# Nanobody variants against a Rhodococcus YbaB/EbfC family protein

The starting design was a 119-residue nanobody (VHH) that sat across the strands and loops of a YbaB/EbfC family DNA-binding protein from Rhodococcus, with its CDR3 reaching a helix. All structures and outcomes are computational predictions that were not tested experimentally.

Target sequence: MLEDVMAGLGEVTAEAMSVDGRVWVQVDGGGGMIALHLAESACRLEAAELSAAILATAHEAARIAARKRDRLLSDLRESFR

Starting design: EVQLVESGGGLVQPGRSLTLSCAASGFTISNYPTGWYRQAPGKQRELVAAIYRGNTLYADSVKGRFTISRDNAKNSIYLQMNSLRPEDTALYYCARARPTGGIWLELVWGQGTQVTVSS

Numbering is sequential along each chain and follows no antibody scheme. In the binder's framework, Tyr37 and Leu47 rested on target Trp24, while Pro33 in CDR1 met target Met17. CDR2 covered the target loops around Asp20 and Ala39. In CDR3, Trp104 hydrogen-bonded to the backbone of target Met17 and Val19, and Ile103 and Leu105 touched the target helix at Glu60 and Ile64, respectively. Each trial was compared with the baseline, the best design up to that point.

## 1. P33W

With P33W, binding was expected to decrease relative to the baseline. Tryptophan kept proline's contact with target Met17 and also reached Gly21. The added contact brought no benefit, possibly because the bulky ring suited this site less well than the compact, rigid proline.

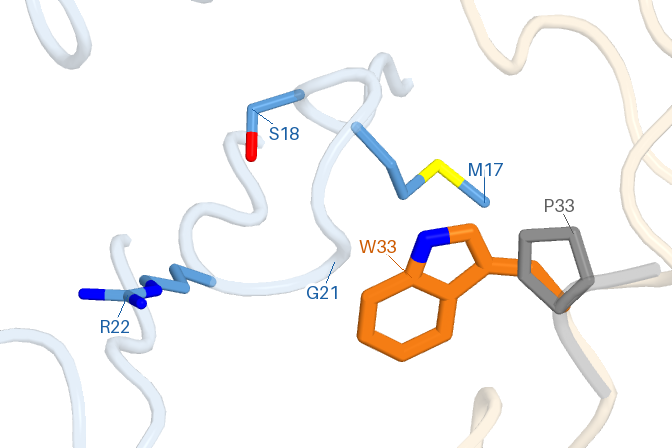
P33W beside target Met17 and Gly21, with the old side chain gray, the new one orange and target residues blue. In every panel, a dashed line is a polar contact in that particular model; the text goes by what most predictions agree on, which may be fewer bonds.

## 2. L57I

Versus the baseline, L57I was predicted to be the stronger binder. Both side chains lay against target His37, Leu38 and Ala39, so the contacts did not explain the gain, although isoleucine's branching nearer the backbone may have improved the fit. L57I was carried forward.

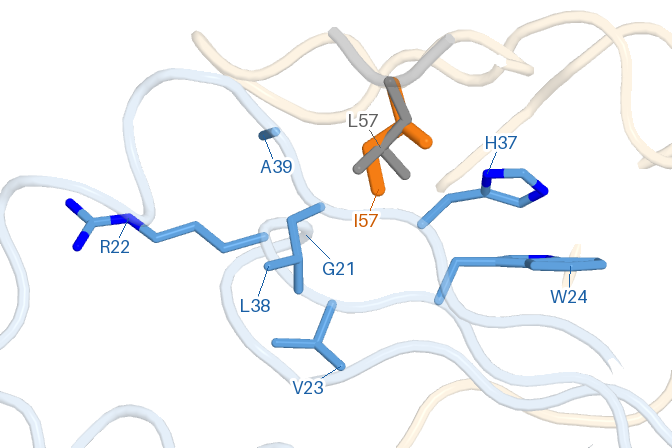
L57I with target Trp24, His37, Leu38 and Ala39.

## 3. I103V

Of the baseline and the I103V variant, neither was modelled as the better binder. Valine, one carbon smaller, retained the contact with target Glu60, suggesting that the extra carbon contributed little. The baseline kept Ile103.

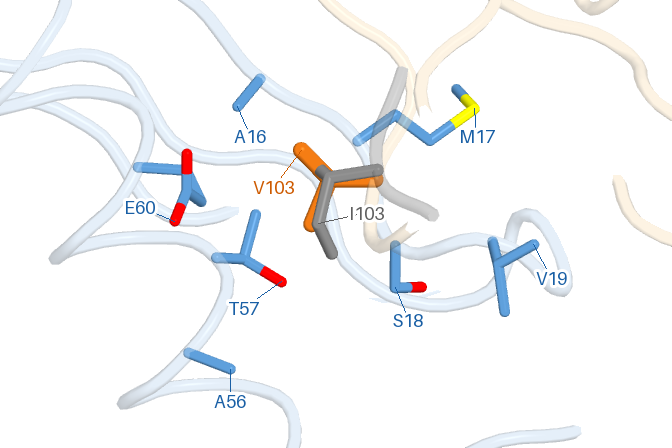
I103V near target Ala56, Thr57 and Glu60.

## 4. E106T

According to the model, E106T likely enhanced binding by a large margin. The CDR3 glutamate had only grazed target Glu15 and Ile64, whereas threonine settled against Glu15 and formed a backbone-to-backbone hydrogen bond with it. Binder Tyr37, Asn55 and Ile57 gained contacts with target Glu15, Gly21 and Trp24, respectively, while binder Leu105 lost target Ala16.

Threonine favors an extended backbone, which plausibly helped it pair with the target strand. Removing a negative charge beside target Glu15 may also have helped. E106T joined L57I in the baseline.

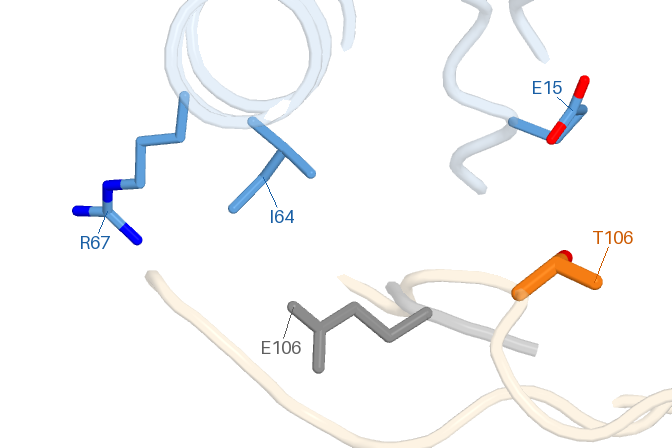
E106T with target Glu15, Ile64 and Arg67.

## 5. I103V

On the new baseline, I103V was predicted to leave binding unchanged. Isoleucine now touched target Thr57 as well as Glu60. Valine reached only Glu60, at no apparent cost, and was not adopted.

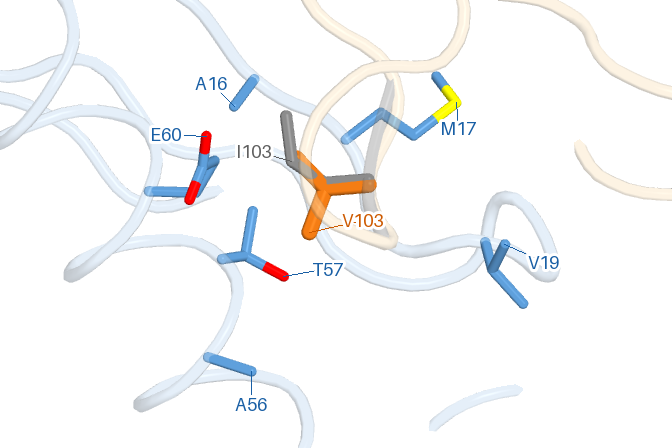
I103V beside target Thr57 and Glu60.

## 6. G101N

With G101N, binding was expected to stay level with the baseline. The CDR3 glycine had scarcely met target Glu60, while asparagine lay against it and formed a hydrogen bond. That bond may merely have replaced bonds to water. The binder kept Gly101.

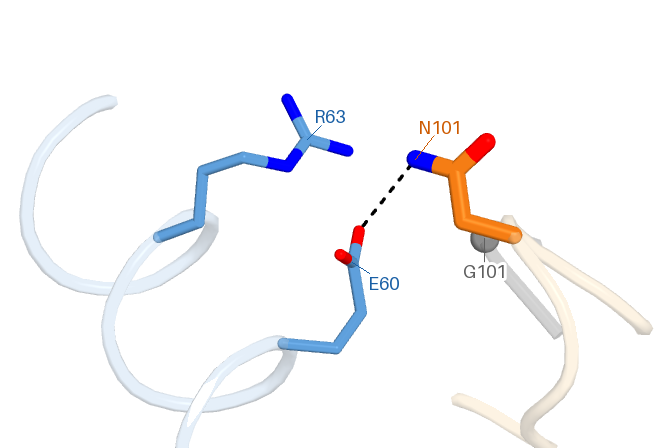
G101N with target Glu60 and Arg63.

## 7. L105V

Compared with the baseline, L105V was computed to be an equally good binder. Valine preserved the hydrophobic contact with target Ile64, and binder Ile103 picked up target Ala56. The smaller side chain appeared sufficient, but the baseline was unchanged.

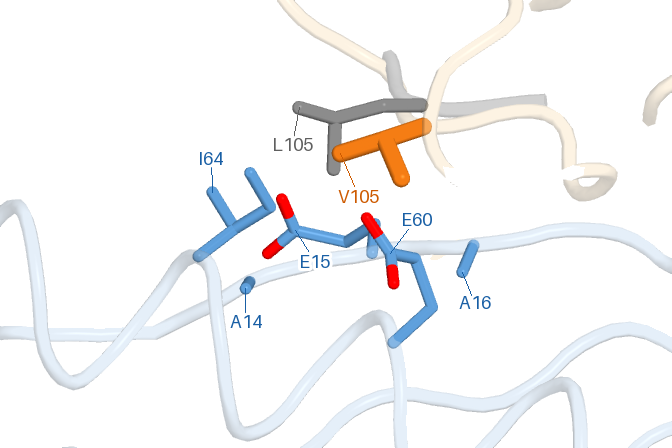
L105V near target Ala16 and Ile64.

## 8. Y52F/I103V

Between the baseline and Y52F/I103V, the prediction favored neither. Without its hydroxyl, the ring at binder position 52 exchanged target Asp20 and Gly21 for the nonpolar Met17. Binder Val103 again kept target Glu60 and lost Thr57. The ring's old and new contacts may have been of similar value, and neither replacement was retained.

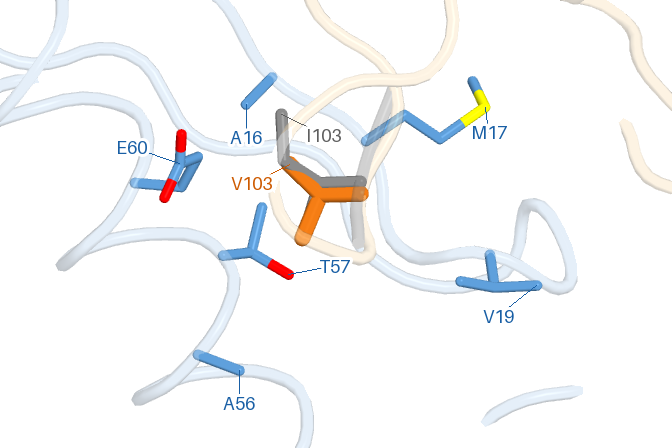
I103V with target Met17, Thr57 and Glu60.

## 9. N55D/W104L

The model indicated that N55D/W104L likely diminished binding greatly. In the baseline, binder Asn55 hydrogen-bonded to target Ser41 and the Asp20 backbone, and binder Trp104 held target Met17 and Val19. The variant could not be placed reliably, so its contacts were unknown. Repulsion from target Asp20 and loss of the large ring were both plausible causes, which this trial could not separate.

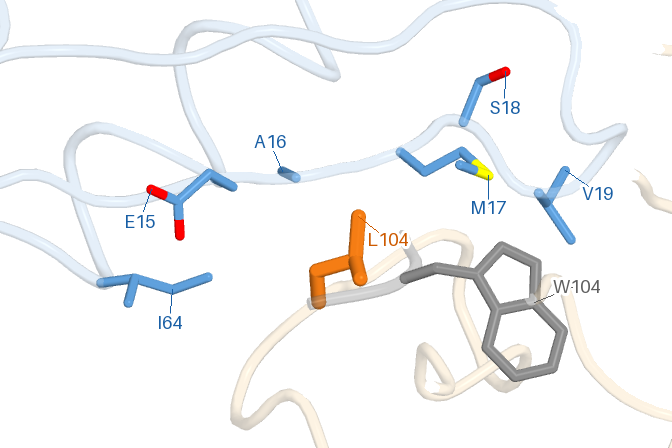
W104L with target Met17, Ser18 and Val19.

## 10. W104V

In the computational screen, W104V was predicted to weaken binding sharply. Valine lost tryptophan's packing and hydrogen bonds at target Met17 and Val19 and only brushed Arg67. The pose shifted: binder Tyr52 moved from target Asp20 to Met17, binder Thr100 met target Glu60, and binder Ile57 and Ile103 left target Leu38 and Thr57. The tryptophan therefore appeared to help position the whole nanobody.

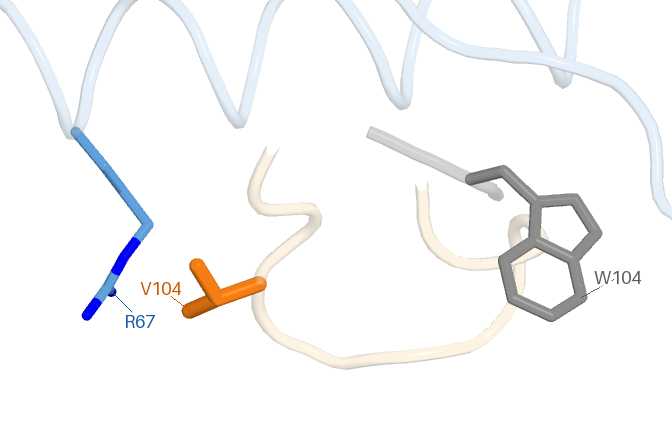
W104V and target Arg67, with the old binder laid onto the new pose.

## 11. I103V/L105V

With I103V/L105V, binding was expected to increase relative to the baseline. The valines kept their respective contacts with target Glu60 and Ile64, and the contact with target Thr57 was lost. Nothing in these contacts explained the gain, and neither replacement had helped alone. Both entered the baseline.

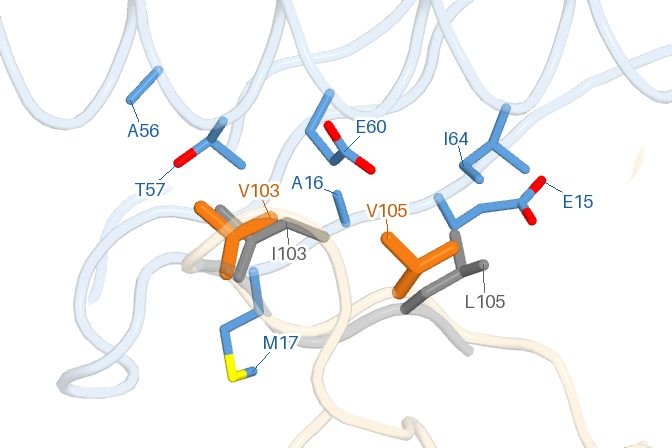
I103V/L105V with target Thr57, Glu60 and Ile64.

## 12. T106R

Versus the baseline, T106R was predicted to be a far weaker binder. Arginine lost threonine's packing and backbone bond with target Glu15 and brought a positive charge close to target Arg67. Binder Tyr37 and Asn55 lost target Glu15 and Gly21, although binder Val105 gained target Ala16. Broken strand pairing and charge repulsion probably both contributed.

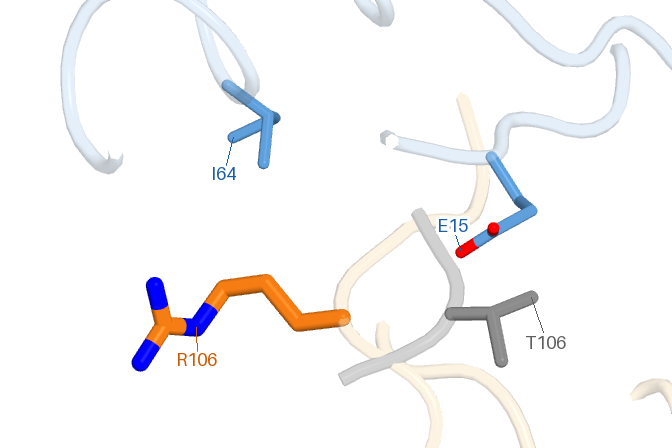
T106R near target Glu15 and Ile64.

## 13. P33E

Of the baseline and the P33E variant, the baseline was by far the better predicted binder. Glutamate still touched target Met17, but binder Tyr52 and Asn55 lost target Asp20 and Ala39. New contacts from binder Ile57 to target Arg22 and Val23, and from binder Val103 to target Ser18, did not compensate. A carboxylate may have been a poor partner for methionine and, as with P33W, losing proline's rigidity may have mattered.

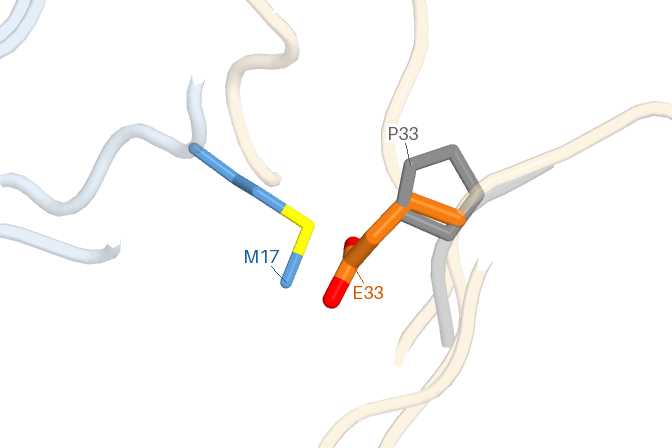
P33E beside target Met17.

## 14. N55H

According to the model, N55H likely had no effect on binding. Histidine kept the hydrogen bond to target Ser41 and the contact with Gly21. It gave up target Ala39 and the Asp20 backbone bond while gaining Arg22, apparently an even exchange. The baseline kept Asn55.

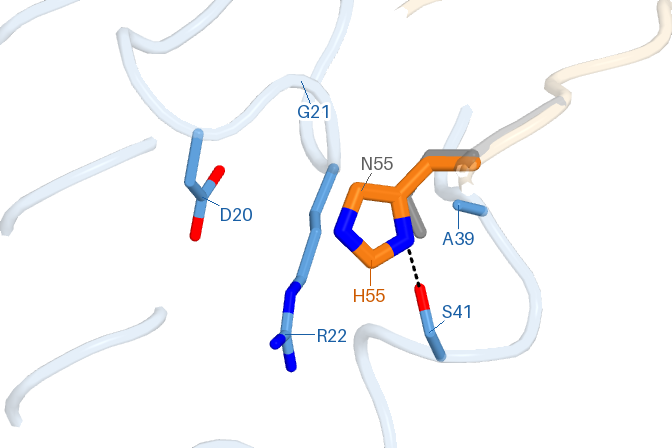
N55H with target Asp20, Gly21, Arg22 and Ser41.

## 15. G101R/T106A

G101R/T106A was predicted to weaken binding. Where glycine had made little contact, arginine lay along target Glu60 and Arg63, close to the latter's like charge. Alanine lost threonine's backbone bond to target Glu15 and hardly reached that residue. Either replacement, or both, could have been responsible.

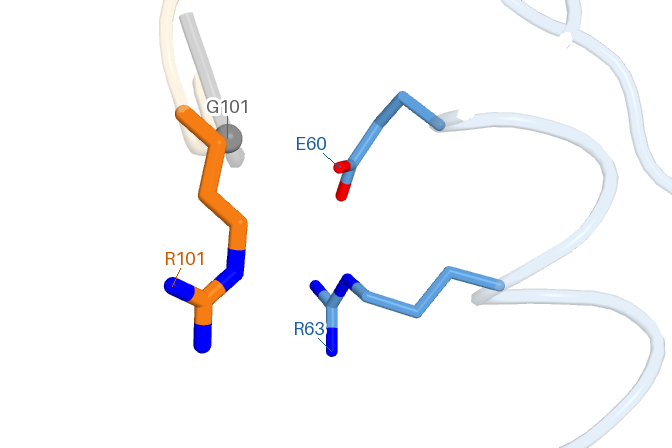
G101R beside target Glu60 and Arg63.

## 16. W104V

With W104V, now flanked by valines, binding was expected to fall far below the baseline. The bonds to target Met17 and Val19 disappeared, and the new side chain found no consistent partner. Binder Tyr37 and Gln44 lost target Glu15 and Thr13, and binder Tyr52 again moved from target Asp20 to Met17. Although valine can form backbone bonds, the large ring seemed necessary to hold this backbone in place.

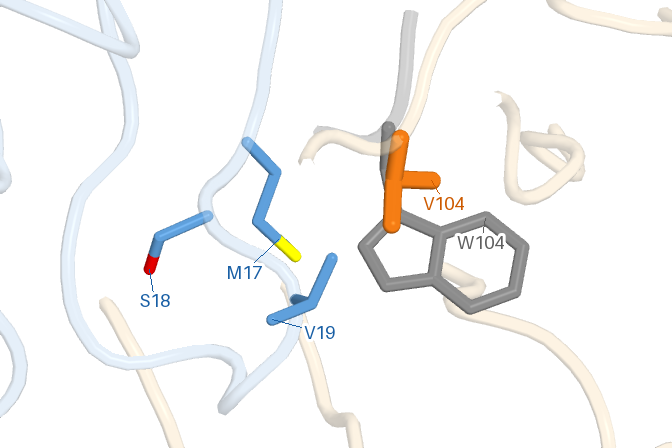
W104V with target Met17, Ser18 and Val19.

## 17. W104A/T106Q

Against the baseline, W104A/T106Q was modelled as a much weaker binder. Alanine made no lasting contact, and glutamine only skimmed target Ile64. Backbone pairing with target Met17 and Glu15 was lost, as was the contact of binder Tyr37 with the latter. Release of CDR3 from the strand probably caused the decline, though each replacement's share was unresolved.

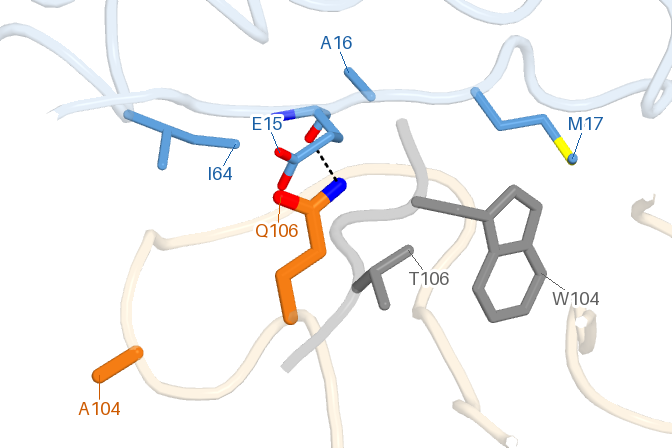
W104A/T106Q near target Glu15, Met17 and Ile64, with the old binder laid onto the new pose.

## Final design and target preferences

The best design was L57I/I103V/L105V/E106T, from trial 11. It had a confidently modelled interface and was predicted to bind far better than the start.

Final design: EVQLVESGGGLVQPGRSLTLSCAASGFTISNYPTGWYRQAPGKQRELVAAIYRGNTIYADSVKGRFTISRDNAKNSIYLQMNSLRPEDTALYYCARARPTGGVWVTLVWGQGTQVTVSS

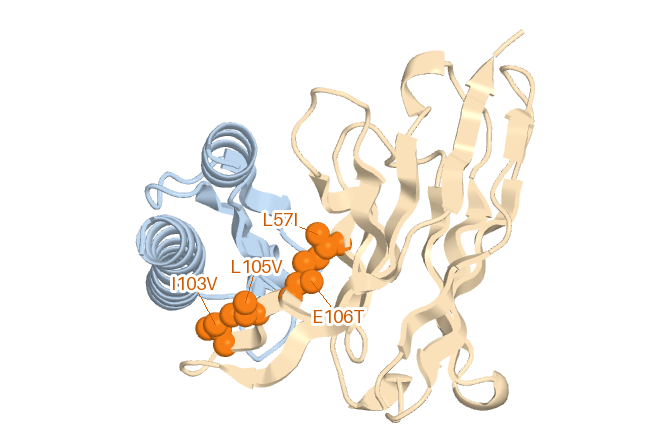
The whole final complex, with the target pale blue, the binder pale orange and side chains that differ from the start as orange spheres.

The predictions favored a CDR3 that paired its backbone with the target strand, using a large aromatic tryptophan at binder position 104 against target Met17 and Val19, and a neutral, β-branched threonine at 106 against target Glu15. Toward the target helix, they preferred small hydrophobic valines at binder positions 103 and 105, but only as a pair. Elsewhere they favored binder Pro33 on target Met17 and Ile57 on target His37 to Ala39. Asparagine and histidine at binder position 55 served equally as polar partners for target Ser41. Binder Tyr37 and Leu47 covered target Trp24 but were never varied.

The predictions argued against small side chains at binder position 104, long charged ones of either sign at 106, and bulky or acidic ones at 33.